Engineer: What surface does this minibinder cover on its target, a bacterial Tsi6 domain-containing protein?

The target sequence is MTKDKAIDIVVYTLEKSFEILQNNSTWQPIVSVRNQLKYILEALRNENDRFKLNEINIGLYAVREFENDYNDFADRLHEVSGICRLMIKGKL

The starting binder, 65 residues long, is MKLTDKDLDLVWEIYEKLMYDRNKYRKSGKLTKKVNAKIKKLFYKLFDAAQTNNAKEIKKLAKMV

Modelled complex:
């Protein structure tokens, strides 16, 4: 997986997070997921540090909150979790 | 006490195995409510163990998957 491909996946997932629920939603799971996706994208683009990558838990939200009603989005969150693992290992 | 790098690698290995198994059952039409609930229970145990730095539980889960 290339860095450009990883960026495309994170960007798509972030865009989907605003398509499935209102932009101004205050529902904690979607707010948390959106914030984590923004951080991951910034870190991937070298616009932020990587110190919080081990604290990312979007996979938990995918299983707990999104799997039943937004299955494709949950699959994207798991895919971004895998990107985070590659970033932690220095492979991205 | 924080997890070691080896423990974190094990968390990711378990996570990937659970997702691989779920996707396999889904593609084959065998992801019944019972099978899915079992996988979700293991997934929740994994995240709880990782969040609480419970290396013993992580190693136990590794033997179960």
């Amino acid at each position: 997986m290339t860095k450009d491909k990883a960026i495309d996946i994170v960007v798509y997932t972030l865009e989907k997070s605003f398509e499935i629920l209102q932009n101004n939603s205050t529902w904690q799971p979607i707010v948390s997921v959106r914030n984590q996706l923004k951080y991951i994208l910034e870190a991937l683009r070298n616009e932020n540090d990587r110190f919080k990558l081990n604290e990312i838990n979007i996979g938990l939200y995918a299983v707990r909150e999104f799997e039943n009603d937004y299955n494709d989005f949950a699959d994207r969150l798991h895919e971004v979790s895998g990107i985070c693992r590659l970033m932690i290992k220095g492979k991205l | 006490m924080k997890l070691t790098d080896k423990d974190l690698d094990l968390v990711w290995e378990i996570y990937e195995k659970l997702m691989y198994d779920r996707n396999k059952y889904r593609k084959s039409g065998k992801l019944t409510k019972k099978v899915n609930a079992k996988i979700k229970k293991l997934f929740y145990k994994l995240f709880d163990a990782a969040q609480t730095n419970n290396a013993k539980e992580i190693k136990k889960l590794a033997k179960m998957v």

Analyst: A mostly helical face, with nonpolar side chains among charged ones. The binder's first helix lies against target H78, S81 and R85, and its second against target G59, L60, V63 and R64. All structures and outcomes here come from computation, with no experiment to confirm them.

Engineer: Does the binder mutant W12N retain, exceed or fall short of the starting design's binding?

Analyst: It falls far short in the prediction. W12, on the first helix, rests against target S81 and R85, and with asparagine there is no reliable bound pose. A small polar amide probably cannot replace the broad indole surface.

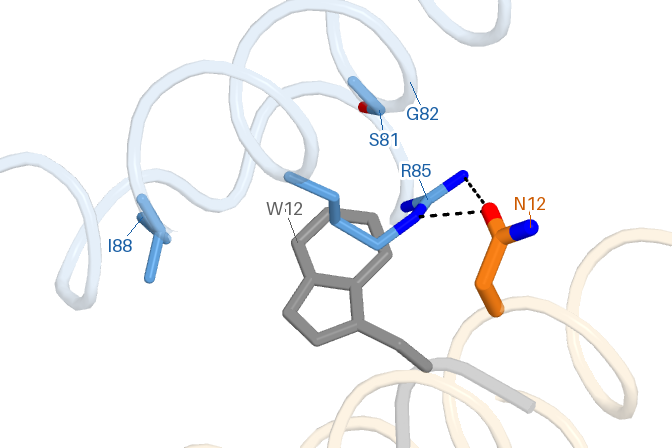
W12N near target S81, G82, R85 and I88, with the old side chain gray, the new one orange and target residues blue. Throughout, dashed lines are the polar contacts of just the one model drawn; only those that persist from model to model count as bonds in the text.

Engineer: Does Y44L/F47W, on the second helix, impair binding?

Analyst: No, predicted binding is left intact. Leucine keeps Y44's contact with target V63 but gives up L60 and R64. Tryptophan keeps F47's contacts with target G59 and L60 and adds N57, while binder E16 gains a salt bridge to target R85. Gains may offset losses. The starting design remains the baseline, the best so far.

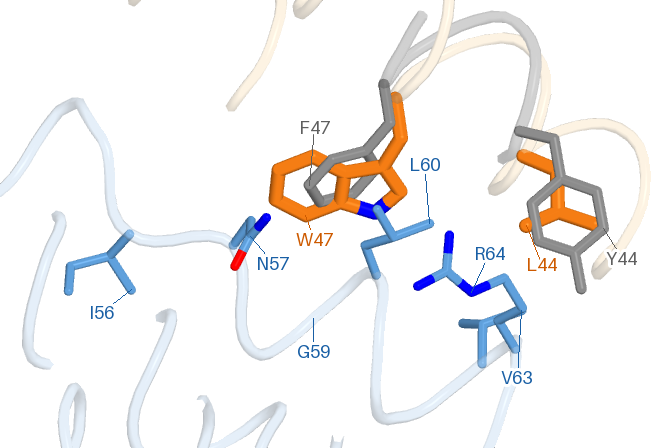
Y44L/F47W beside target I56, N57, G59, L60, V63 and R64.

Engineer: How does M1N/L8Y stack up against the baseline?

Analyst: Far ahead in predicted binding, so it becomes the baseline. Position 1, at the terminus, has no stable target contact either way. On the first helix, L8 only grazes target N54, whereas tyrosine lies against it. Binder W12 adds a hydrogen bond to target N54 and contact with C84, and binder E16 pairs with target R85. The larger ring plausibly extends the interface, though neither swap is tested alone.

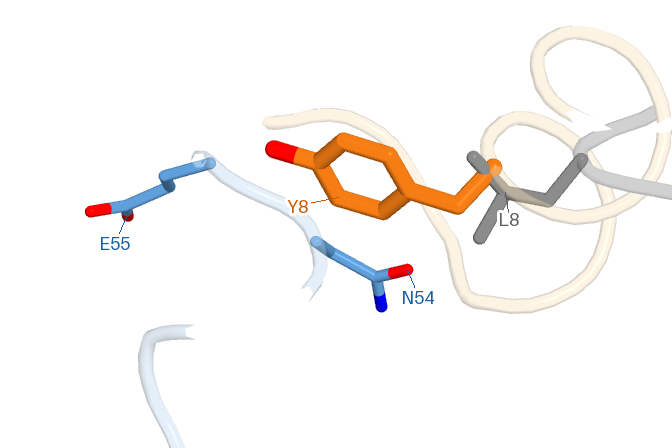
L8Y beside target N54 and E55.

Engineer: Does W12N/D48E hold, beat or trail the new baseline's binding?

Analyst: It is predicted to trail badly, with no dependable pose. Asparagine removes a ring that now hydrogen-bonds to target N54 and touches S81, C84, R85 and I88. Binder D48, on the second helix, has no lasting contact in this baseline. W12N is the likely cause, given its earlier effect alone.

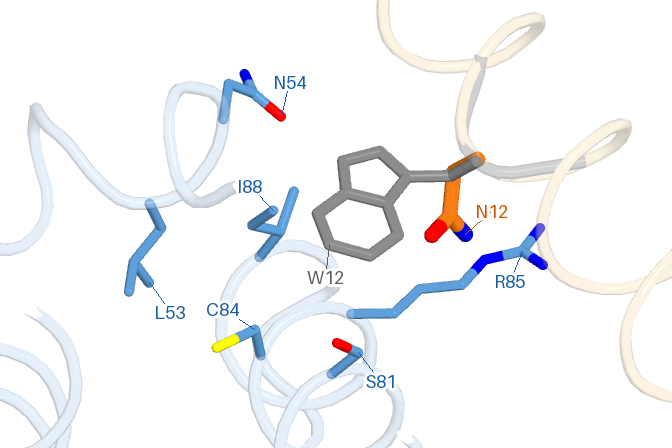
W12N laid onto the earlier design's pose, amid target L53, N54, S81, C84, R85 and I88.

Engineer: Does D9E weaken binding?

Analyst: No, modelled binding is about the same. D9, on the first helix, pairs with target R85 in the starting design but no longer does in the baseline. The longer glutamate restores that salt bridge, but an exposed ion pair competes with water and may add little. The baseline stays.

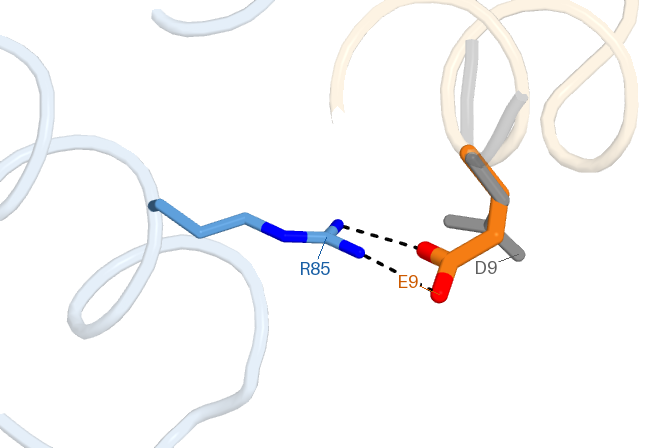
D9E beside target R85.

Engineer: Where does N53H stand against the baseline?

Analyst: Ahead, by prediction, and it is carried forward. Neither asparagine nor histidine makes a persistent target contact from this binder loop, so the contacts leave the gain unexplained.

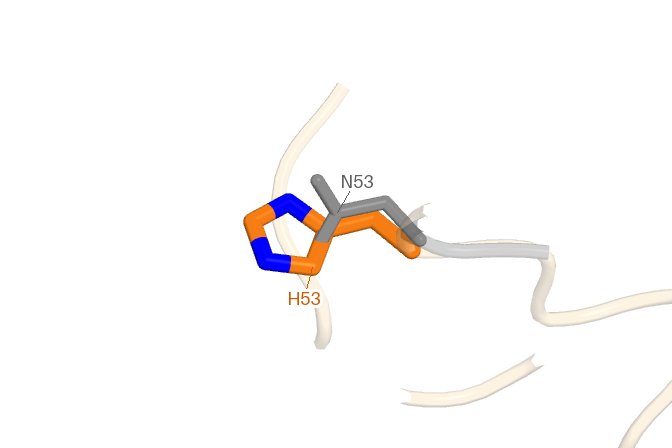
N53H, with no target residue close enough to draw.

Engineer: Does A50H match, exceed or fall below the baseline?

Analyst: It exceeds it in computed binding and takes its place. Alanine, late in the second helix, has no regular target partner. Histidine lies against target N57 and hydrogen-bonds to it and to the E55 backbone, so a polar side chain seems to suit this edge. Binder Y8 also reaches target E55, and binder W12 settles against target N54 and bonds to its backbone. That apparently outweighs losing the links from binder R26, N36 and Y44 to target D75, E67 and L60, respectively.

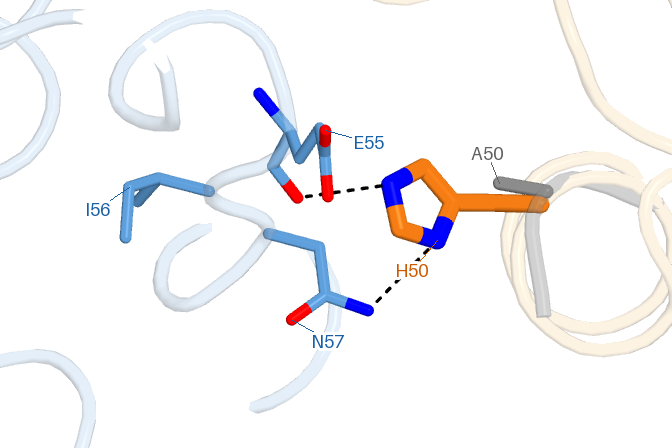
A50H beside target E55, I56 and N57, with the old binder laid onto the new pose.

Engineer: Is binding impaired by F47V?

Analyst: Yes, severely, according to the prediction. F47 now spans target L60, Y61 and R64, while valine reaches only L60. Binder Y8 and H50 gain contacts, but binder W12 loses its hold on target N54 and I56. Valine is probably too small to fill the site. F47 stays.

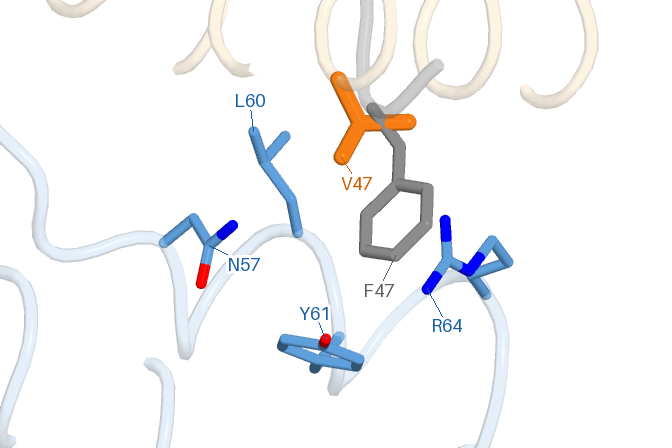
F47V among target N57, L60, Y61 and R64.

Engineer: How does F43L compare?

Analyst: Roughly level in the model, so the baseline stands. Both side chains touch target V63 from the second helix, although binder K40 loses its own V63 contact. This spot seems not to require an aromatic ring.

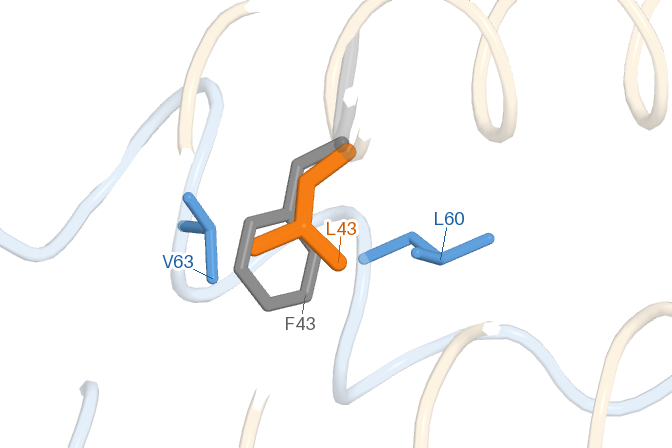
F43L near target L60 and V63.

Engineer: Does E16M keep, raise or lower binding?

Analyst: It is expected to keep it, and is not adopted. Methionine still lies along target R85 from the first helix but cannot form glutamate's salt bridge, and binder W12 loses contact with target I56. The charge pair appears dispensable.

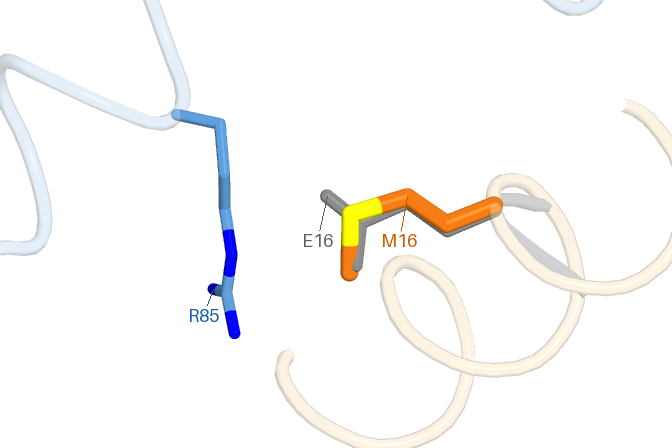
E16M beside target R85.

Engineer: Does M19A hurt binding?

Analyst: No, the prediction hardly moves. M19, on the first helix, leans on target H78, and alanine loses that contact, which suggests it contributes little. The baseline is unchanged.

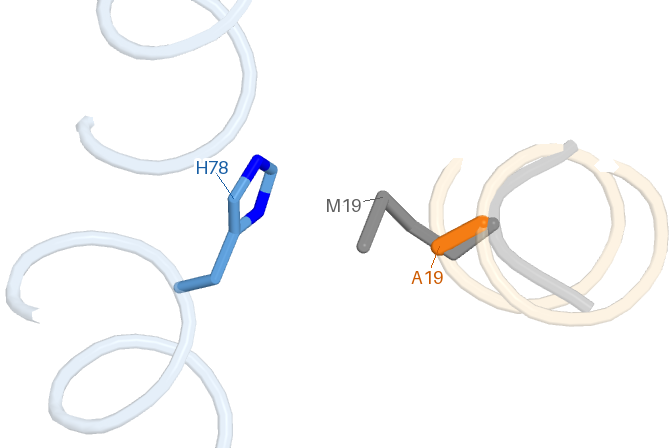
M19A beside target H78.

Engineer: How does H50N measure up?

Analyst: About even in predicted binding, and histidine stays. Asparagine keeps the hydrogen bond to target N57 but loses the packing there and the bond to the E55 backbone. Since alanine does less well than histidine, the shared N57 bond may be what matters.

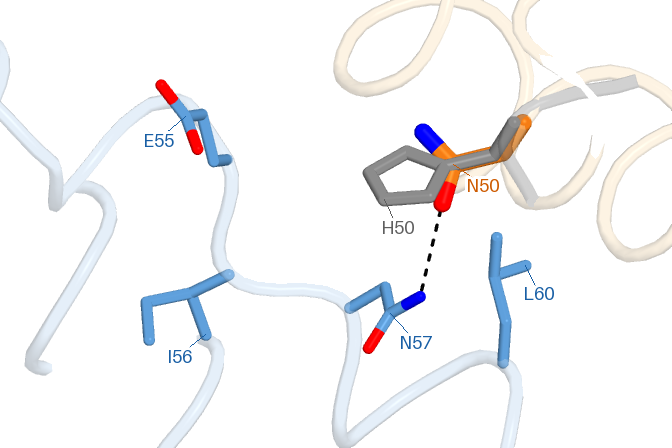
H50N near target E55, I56, N57 and L60.

Engineer: Does F43I retain, surpass or fall short of the baseline's binding?

Analyst: It retains it in the model, without displacing the baseline. Isoleucine keeps target V63 and adds L60, while binder M19 gains contact with V63 and binder Y44 loses it. As with leucine, another bulky nonpolar side chain seems sufficient.

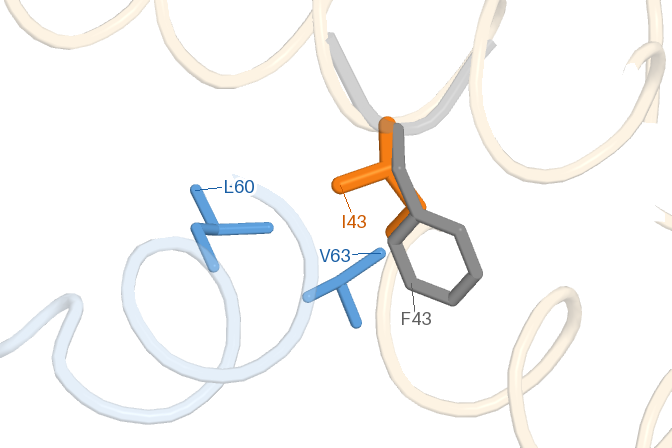
F43I near target L60 and V63.

Engineer: Does Y25A cost any binding?

Analyst: No, computed binding stays about the same, and the baseline is kept. Neither residue engages the target steadily from this first-helix position, so there is probably little to lose.

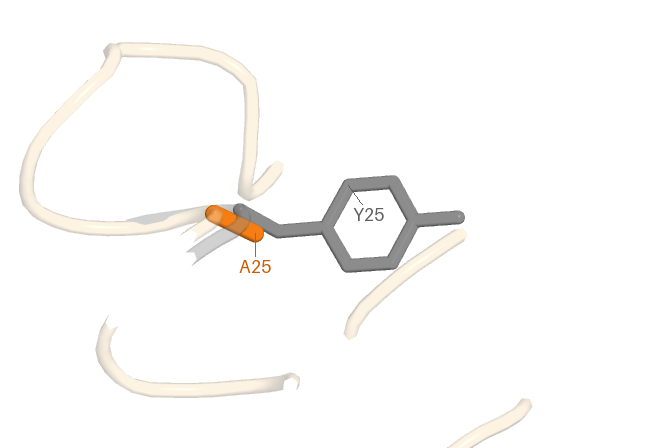
Y25A, with no target residue near enough to show.

Engineer: How does F47Y stack up?

Analyst: Behind in predicted binding, so it is dropped. Tyrosine keeps target L60, Y61 and R64 and adds a hydrogen bond to Y61. Yet, as with valine, binder Y8 and H50 gain contacts while binder W12 loses target N54 and I56. Accommodating the hydroxyl may shift the binder at the tryptophan's expense.

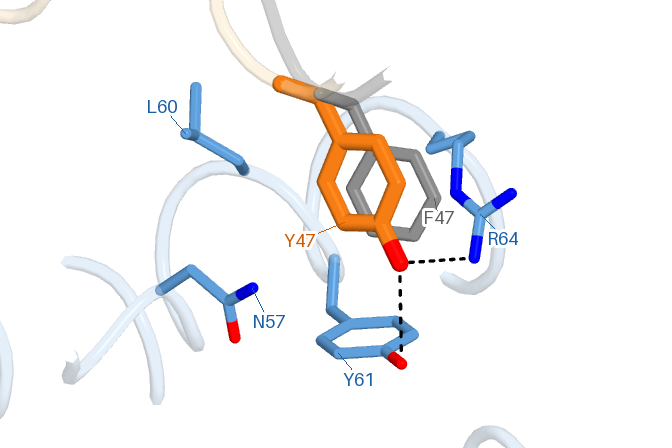
F47Y among target N57, L60, Y61 and R64.

Engineer: Does M19E preserve, improve or reduce binding?

Analyst: It is predicted to preserve it, leaving the baseline in place. Glutamate touches target H78 as methionine does. Taken with the alanine mutant, this suggests that neither size nor charge matters much here.

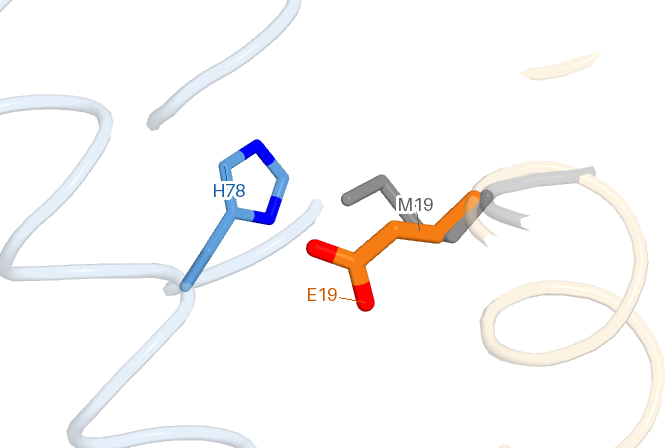
M19E beside target H78.

Engineer: Does L46V/F47N impair binding?

Analyst: Yes, the predicted loss is large, and the pair is set aside. On the second helix, valine loses L46's contact with target L60, and asparagine keeps L60 but gives up Y61 and R64. Binder W12 loses target N54 and C84, while binder Y8, R26 and Y44 gain contacts. Losing the ring at 47 is the likelier cause, given F47V, but this mutant cannot separate the swaps.

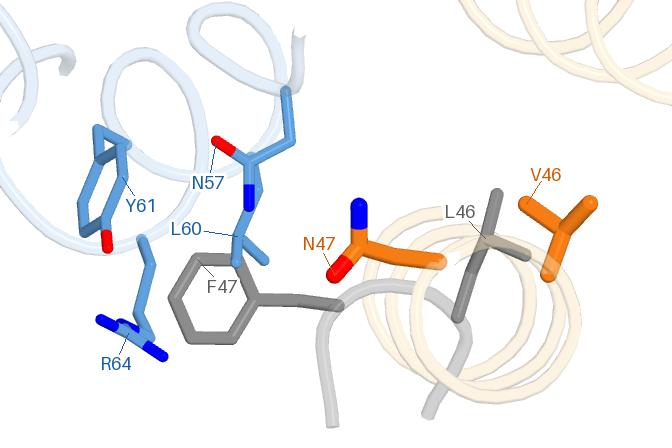
L46V/F47N near target N57, L60, Y61 and R64.

Engineer: Where does M19F/Q51N land relative to the baseline?

Analyst: Roughly level in the prediction, so neither swap is kept. Phenylalanine maintains the contact with target H78. Q51, at the end of the second helix, hydrogen-bonds to target N57 and Y61, while the shorter asparagine reaches only N57. Binder K40 also loses target V63. Those losses seem tolerable, at least in this combination.

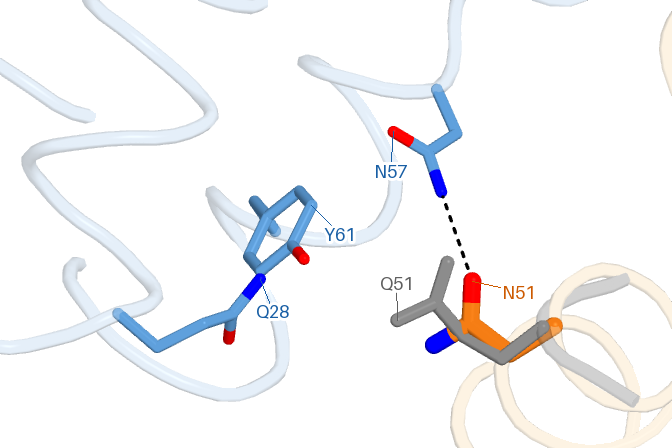
Q51N near target Q28, N57 and Y61.

Engineer: Does L46V alone retain, exceed or fall short of the baseline's binding?

Analyst: It retains it, as modelled, and the baseline stands. With F47 present, valine touches target L60 just as leucine does. That points more firmly to F47N as the source of the loss in L46V/F47N.

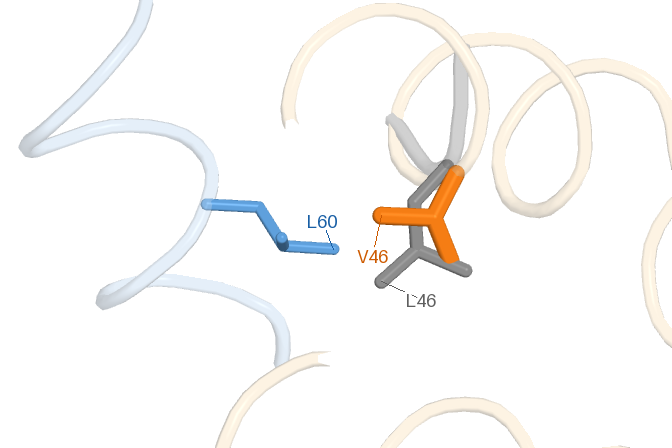
L46V beside target L60.

Engineer: Which design is best overall?

Analyst: The one carrying M1N/L8Y/A50H/N53H, which has a confidently modelled interface and is predicted to bind far better than the start.

Its sequence is NKLTDKDYDLVWEIYEKLMYDRNKYRKSGKLTKKVNAKIKKLFYKLFDAHQTHNAKEIKKLAKMV

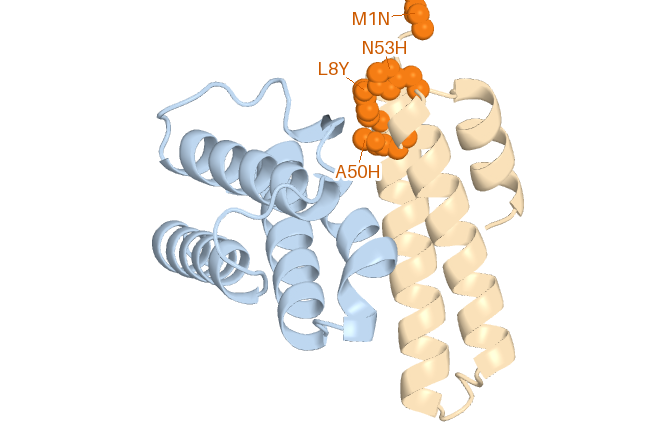
The final complex, with the target pale blue, the binder pale orange and side chains that differ from the start as orange spheres.

Engineer: What does this target want from a binder?

Analyst: The predictions favor two aromatic anchors: tryptophan at binder position 12, against target N54, I56, S81, C84, R85 and I88, and phenylalanine at 47, across target L60, Y61 and R64. They also favor a hydrogen-bonding side chain at 50, histidine or asparagine, facing target N57. Tyrosine at 8, beside target N54 and E55, is favored together with M1N, and histidine at 53 helps for no evident reason. Binder Y15 hydrogen-bonds to target H78 and S81, but its importance is untested.

Binder positions 43 and 46 accept the other nonpolar side chains tried, 19 and 25 tolerate alanine, and salt bridges from 9 or 16 to target R85 make little predicted difference. The predictions argue against asparagine at 12, small side chains at 47, and adding a hydroxyl to that ring, even though it brings a new hydrogen bond.